# Designing a minibinder for an Amycolatopsis DUF4440 protein

The binder covers one face of a helix, the neighbouring strands and an aspartate-rich loop on its target, a DUF4440 domain-containing protein from Amycolatopsis.

Target sequence: MTTTESGTSSREADIEAIKQVIADFQYAHANQLVDEYMSLFKKDAIATMAGGKVLLGHDELIGHVRTAYARKSEGVSTYELVHLQFIRPDVAAVKLHQVHTSDTDDDLRNEGTPLWILTREEDGRWWLAATQNTPVLKD

Starting minibinder, 86 residues: MSEIEKAFVKVVKKALGVDDLDLSKGPVYKGNYVFVPAKNILVILDKKSQRLLAKVRPIRKDGKLYARFVSYDEKGKKIKEIEIEQ

Here is the predicted structure of the unmutated complex.
Amino acid sequence: MTTTESGTSSREADIEAIKQVIADFQYAHANQLVDEYMSLFKKDAIATMAGGKVLLGHDELIGHVRTAYARKSEGVSTYELVHLQFIRPDVAAVKLHQVHTSDTDDDLRNEGTPLWILTREEDGRWWLAATQNTPVLKD
Amino acid sequence: MSEIEKAFVKVVKKALGVDDLDLSKGPVYKGNYVFVPAKNILVILDKKSQRLLAKVRPIRKDGKLYARFVSYDEKGKKIKEIEIEQ
Repeated sequence: MTTTESGTSSREADIEAIKQVIADFQYAHANQLVDEYMSLFKKDAIATMAGGKVLLGHDELIGHVRTAYARKSEGVSTYELVHLQFIRPDVAAVKLHQVHTSDTDDDLRNEGTPLWILTREEDGRWWLAATQNTPVLKD
Repeated sequence: MSEIEKAFVKVVKKALGVDDLDLSKGPVYKGNYVFVPAKNILVILDKKSQRLLAKVRPIRKDGKLYARFVSYDEKGKKIKEIEIEQ
């Protein structure tokens, strides 16, 4: 067994790992990949969807995701990092700007402002512990 | 790679000068970019800031496939558009 500083990280490595979670989330969501999407969440993760639906743990979340991804989706969501704050060395709050645009018309769009909480666990990975999205209301 | 993915690679090379891009699986990290391919779009992010830099979409017209590259400023305003035939 190679005994290295597994689970030890620098602030820079943590920032890059969190950015990778954002990119992996965007990829899984854009391609409607249930298993890849779920692999980013802790088993006891909690989520509140833009419409206010509360999902507690993997079983509720996967049920929702399977249903959502079974529907034909129109458009694509992009997720831009607005702010990353370390609440503790192994706990991060991430503010995102989500934009959903039509497949055929960039002017047809909806927006959200997600808040994610991520934790670095004993495996050295950063995991989604909580997600909350707030839709931006249109006039 | 699919024909759509090949079209994406071609316009990305013209727009960003990125070579040897394989979009059959993602995300792809190359240079200062993160490429997030999907069925009918390629999303391009700045690796450092994670902001949206560009989107690439397929356009089918007159029996031909084009790729349309659109880039964005920091406020999400469209700043450049390039469209080329596969």

All structures are computed, and every verdict on binding comes from a prediction about the interface, with nothing measured. Each trial alters the incumbent, the best design so far, and is compared with it.

## The binder's central strands and loops

What happens when A38Y and L52F are combined? Binder Ala38, on strand 2, touches target Ala30, while loop residue Leu52 contacts target Glu80, including a backbone hydrogen bond. Predicted affinity decreases. Tyr38 hydrogen-bonds to target Gln26 and Phe52 meets target Val99, Thr101 and Leu108, but the binder shifts and loses contacts with target Ala23 and Tyr27, which may outweigh the gains.

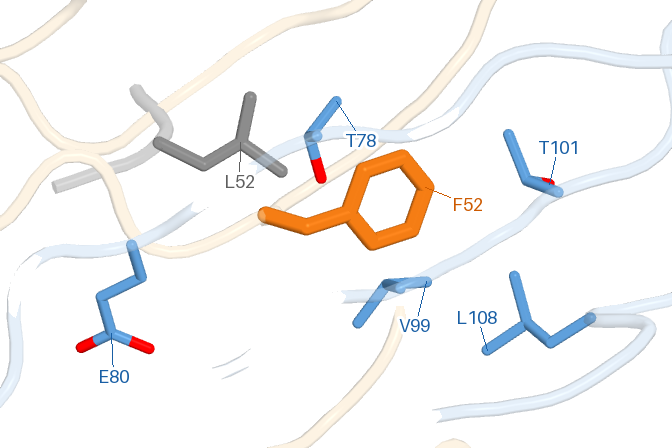
L52F beside target Thr78, Glu80, Val99, Thr101 and Leu108, with the old side chain gray, the new one orange and target residues blue. These views use one predicted model apiece and draw its polar contacts as dashes; the discussion ignores those that don't recur across predictions.

How does A38K fare in place of the methyl group resting on target Ala30? Predicted affinity is essentially unchanged, so the incumbent stays. Lys38 adds hydrogen bonds to target Ser73 and the Gly75 backbone, but the binder moves and loses contacts along the helix, probably an even trade.

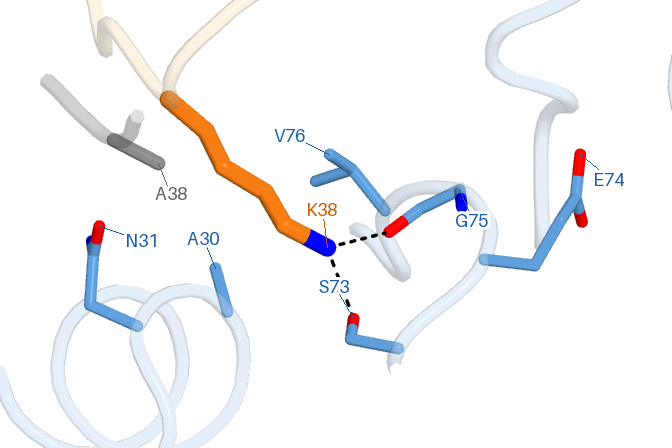
A38K with target Ala30, Ser73, Gly75 and Val76.

What does K78N do to a binder loop lysine that only grazes target Asp106? The binder is far less likely to bind, by the model. Asn78 has no lasting target contact. Losing a positive charge near the acidic loop may matter, though so faint a contact hardly explains the size of the drop.

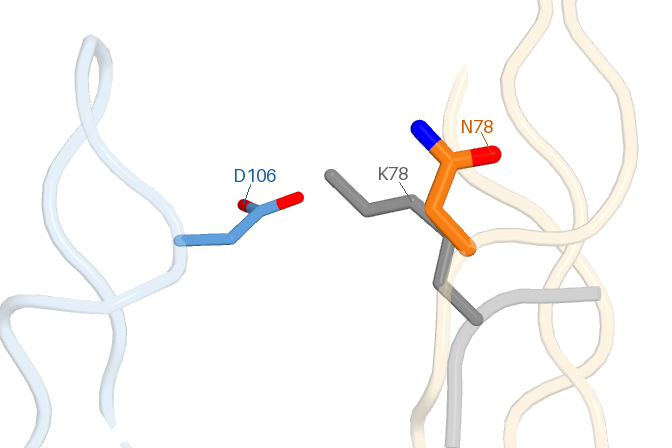
K78N near target Asp106.

Next, what of P37I with L45Y? Binder Pro37 lies against target Tyr27 and hydrogen-bonds through its backbone to target Asn31, while Leu45, on strand 3, brushes target Gln26. The pair is predicted to destabilize the complex. Tyr45 settles against Gln26, but Ile37 keeps only a faint touch on Asn31 and the binder shifts. Losing the proline's fit is one possible cause.

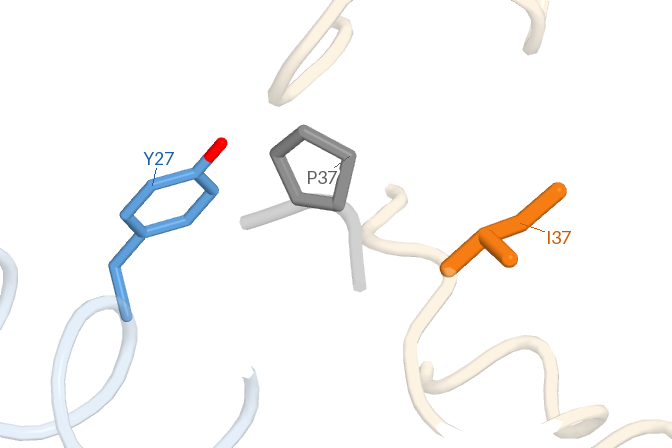
P37I beside target Tyr27.

How does K78G affect the binder lysine at the edge of target Asp106? Predicted affinity decreases. Gly78 makes no steady contact, and binder Gln50 loses its hydrogen bond to target Lys19. Both substitutions at 78 remove the charge, suggesting that it helps, but the contacts do not explain why asparagine costs more.

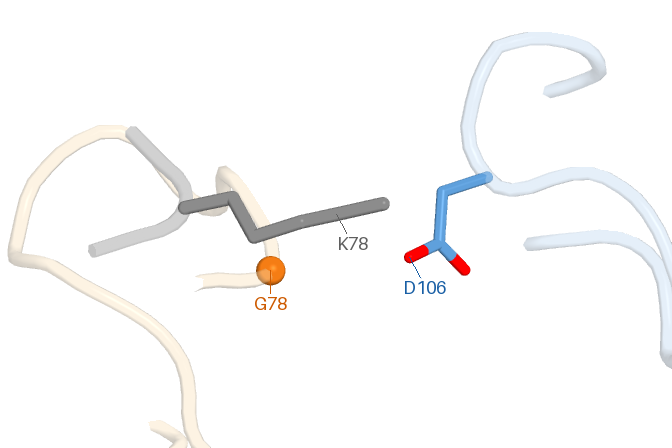
K78G near target Asp106.

What follows from A38W plus L52Q, which replace the binder residues touching target Ala30 and Glu80? Predicted affinity falls sharply. The model cannot place the binder reliably, so new contacts are unknown. Tryptophan may crowd the helix, or glutamine may be too polar for its site.

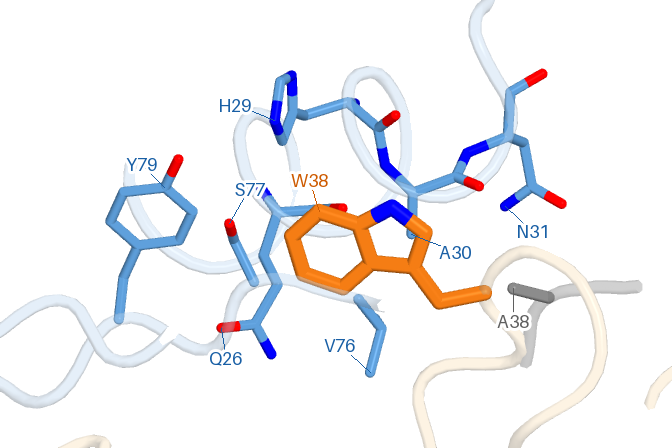
A38W laid onto the earlier design's pose, among target Gln26, Ala30, Asn31 and Val76.

How do V43A and R57K act together? Binder Val43, on strand 3, touches target Thr78. Arg57, on strand 4, hydrogen-bonds to target Thr101 and the Ser102 and Asp103 backbones, and forms a salt bridge with Asp106. They are predicted to destabilize the complex greatly. Lys57 keeps the salt bridge but loses Thr101 and Ser102, and Ala43 meets target Val76 as the binder shifts. Arginine's broader hydrogen-bonding head and valine's bulk could both be missed.

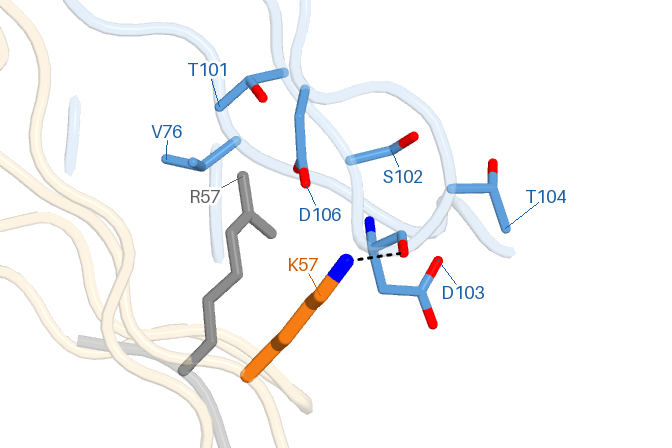
R57K with target Thr101, Ser102, Asp103 and Asp106.

## Along the target helix

What is the effect of G26M, at a binder loop glycine whose backbone hydrogen-bonds to target Tyr27? By the model, binding becomes much less likely. Met26 leans on Tyr27, but the hydrogen bond goes, as do other binder contacts with target Gln20, Ala23 and Gln26. The loop may need glycine's small size or backbone freedom.

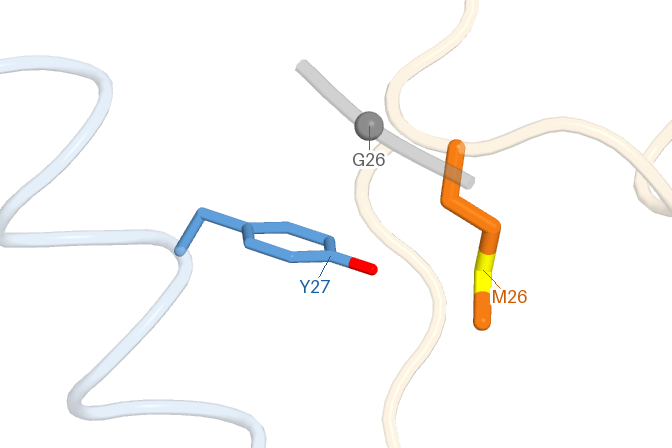
G26M beside target Tyr27.

What about Y29F, which removes a hydroxyl from the binder's strand 1 tyrosine lying against target Gln20? Predicted affinity increases, and this design becomes the incumbent. Phe29 contacts target Lys19, Gln20 and Ala23, although binder Gly26 loses its hydrogen bond. Without a hydroxyl that needs water or a partner, the ring probably sits more easily on the helix's nonpolar atoms.

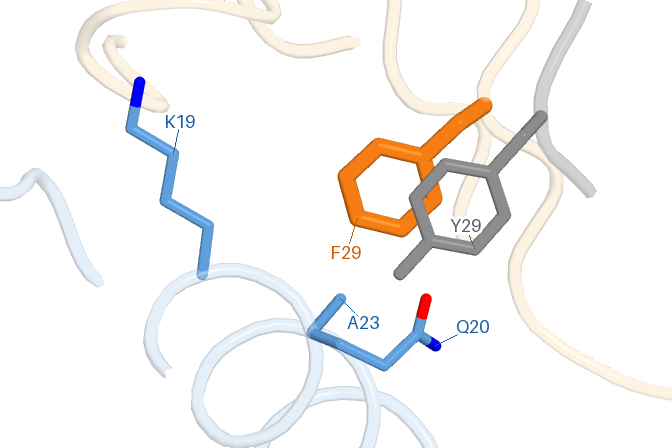
Y29F with target Lys19, Gln20 and Ala23.

How does A38M change the binder's small contact with target Ala30? It is predicted to destabilize the complex. Met38 also reaches target Val76, but binder Arg57 loosens its hold on target Ser102 and Asp103. Extra bulk here seems to cost contacts elsewhere, which lysine's polar tip may have offset.

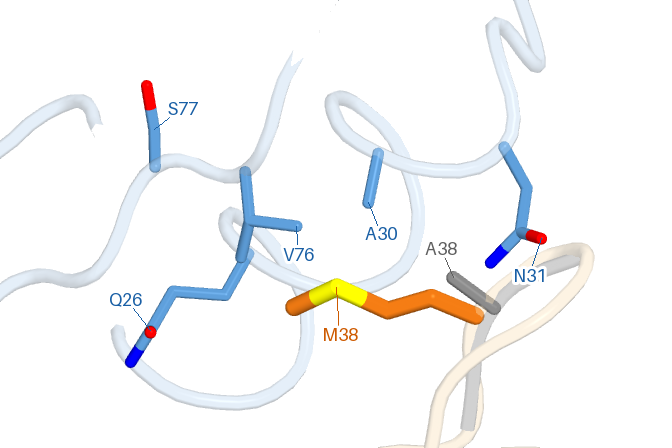
A38M among target Gln26, Ala30, Asn31 and Val76.

## Between the helix and the acidic loop

What does K55Y do on binder strand 4, where Lys55 hydrogen-bonds to target Thr101 and forms a salt bridge with target Asp106? Predicted affinity drops. Tyr55 keeps a bond to Thr101 and touches target Thr78, but a neutral ring cannot supply the salt bridge, the likely reason.

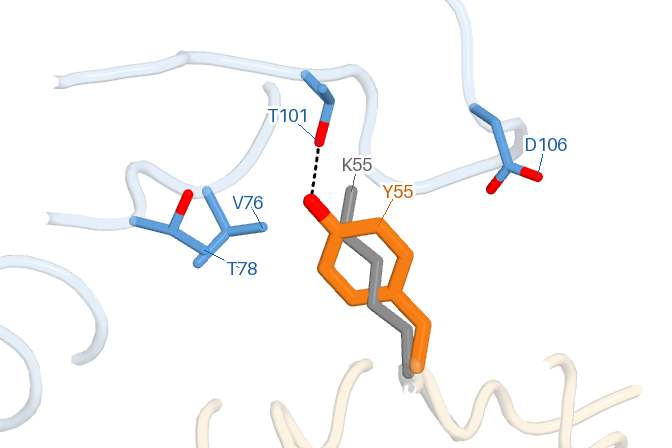
K55Y with target Thr78, Thr101 and Asp106.

How does the complex respond to V36R with Q50R? Binder Val36, on strand 2, rests on target Gln26 and Tyr27, while loop residue Gln50 touches target Lys19 and hydrogen-bonds to its backbone. The design is far less likely to bind, by the model, and no dependable arrangement emerges. Arg36 may be too long and charged for a packed site, and Arg50 may repel Lys19.

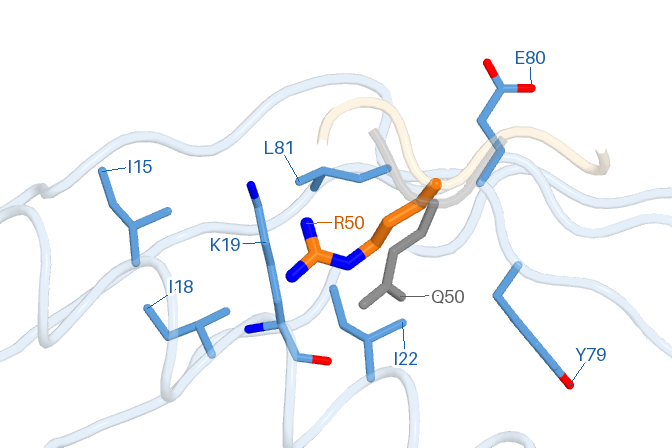
Q50R laid onto the earlier design's pose, near target Lys19, Ile22 and Leu81.

What comes of K47W with K55Q? Binder Lys47, in a loop, skims target Lys19, and Lys55 engages target Thr101 and Asp106. Predicted affinity decreases steeply. Trp47 lies on target Glu16 and Lys19, but Gln55 only grazes target Val76 and Thr101, and binder Tyr72 and Lys78 also let go of Asp106. This again suggests that 55 needs its charge, though Trp47 may contribute.

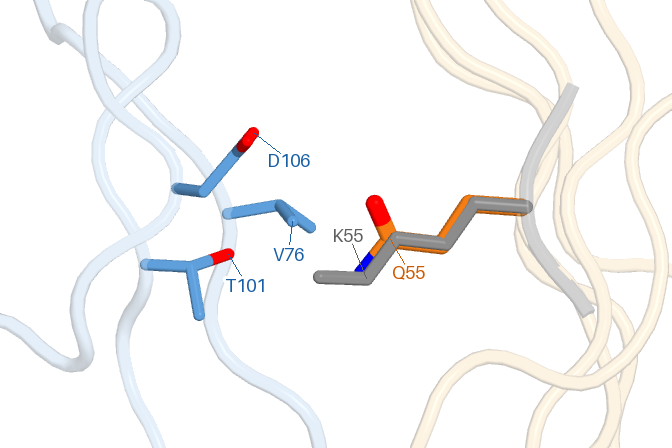
K55Q with target Val76, Thr101 and Asp106.

What happens with V36I and L52F? Binder Val36 sits on target Gln26 and Tyr27, and Leu52 now only brushes target Thr78. The pair is predicted to stabilize the complex, and both substitutions join Y29F in the new incumbent. Ile36 keeps valine's partners, while Phe52 spreads over target Thr78, Thr101 and Leu108. Fuller nonpolar packing probably outweighs the loss of binder Lys55's salt bridge. Neither substitution is tested alone, and L52F fared differently alongside A38Y, so the credit belongs to the pair.

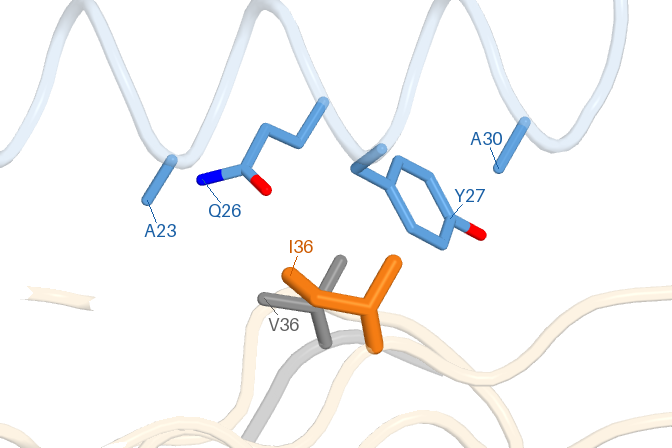
V36I with target Ala23, Gln26, Tyr27 and Ala30.

## The packed surface and the periphery

What does E5Q do in the binder's first helix, where Glu5 has no regular contact with the target? Predicted affinity decreases. Gln5 makes none either. Salt bridges to the acidic loop appear and some packing on target Thr101 and Asp103 disappears, but these distant changes offer no clear explanation.

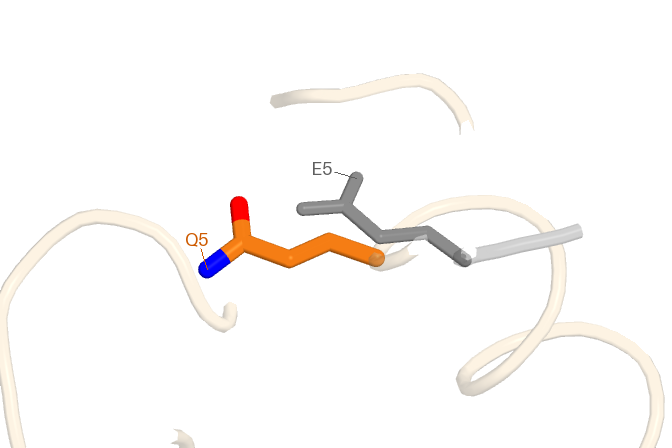
E5Q, with no target residue close enough to be drawn.

How do V34W and Q50Y fare along the helix? Binder Val34, on strand 2, grazes target Ala23, while Gln50 touches target Ile22 and hydrogen-bonds to Gln26 and the Lys19 backbone. The model makes binding less likely. Both rings contact the helix, but position 50 loses its bond to Gln26, and binder Pro27 and Phe29 lose Ala23. The newcomers may be displacing well-fitted neighbours.

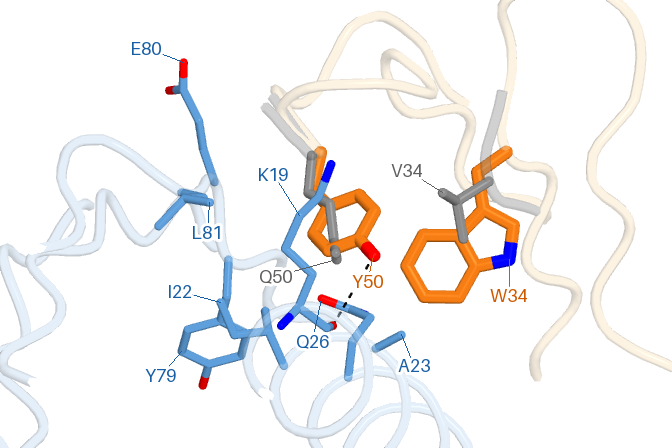
Q50Y and V34W with target Lys19, Ile22, Ala23 and Gln26.

What results from V43T with F52M? Binder Val43 lies against target Val76 and Thr78, and Phe52 covers target Thr78, Thr101 and Leu108. Together the substitutions are predicted to destabilize the complex. Thr43 makes only faint contact and Met52 retains just Thr78, suggesting that this surface prefers broad nonpolar coverage.

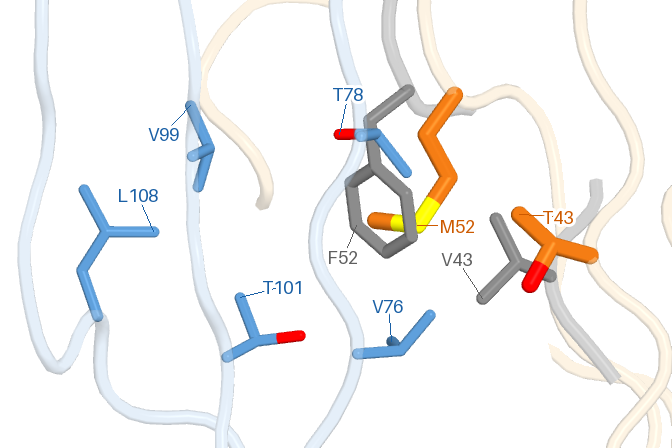
F52M and V43T with target Val76, Thr78, Thr101 and Leu108.

What about I84L, on binder strand 6, where Ile84 has no sustained target contact? Predicted affinity stays about the same, and the incumbent is retained. Leu84 also stays clear of the target, so a neutral result for so similar a side chain is plausible.

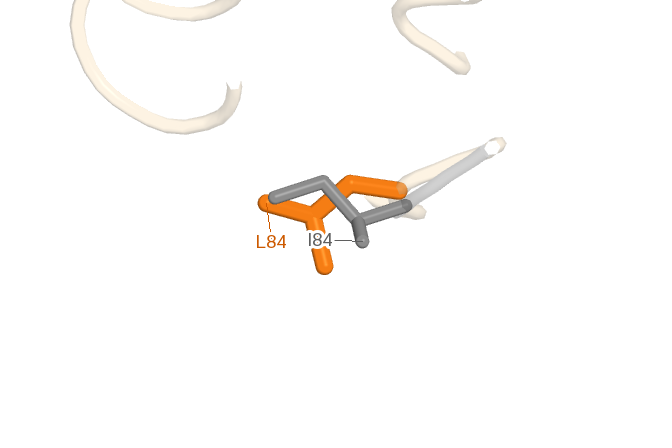
I84L, with no target residue near enough to be drawn.

## What this target wants

The best design carries Y29F, V36I and L52F and is far more likely to bind than the starting design, by the model.

Final sequence: MSEIEKAFVKVVKKALGVDDLDLSKGPVFKGNYVFIPAKNILVILDKKSQRFLAKVRPIRKDGKLYARFVSYDEKGKKIKEIEIEQ

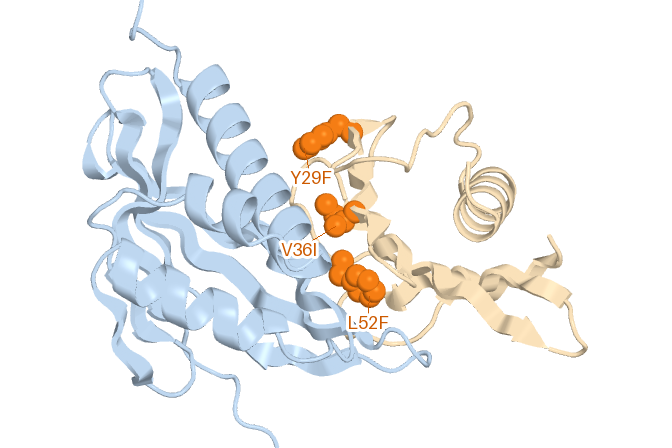
The whole final complex, with the target pale blue, the binder pale orange and side chains that differ from the start as orange spheres.

Along the target helix, the predictions favor close nonpolar packing: binder Phe29 on Gln20 and Ala23, Ile36 and Pro37 on Tyr27, and a small Ala38 on Ala30, where lysine is tolerated without gain. They also favor keeping binder Gly26, and Gln50 with its hydrogen bonds to the helix.

On the target strands, they favor hydrophobic cover, with binder Val43 over Val76 and Thr78, and Phe52 over Thr78, Thr101 and Leu108. At the acidic loop around target Asp106, they favor positive, hydrogen-bonding side chains: binder Lys55, Arg57 and Lys78.

The predictions argue against removing those charges, adding nonpolar bulk at binder positions 26 or 38, and pairing arginines at 36 and 50 or large rings at 34 and 50. Preferences drawn only from paired substitutions remain less certain.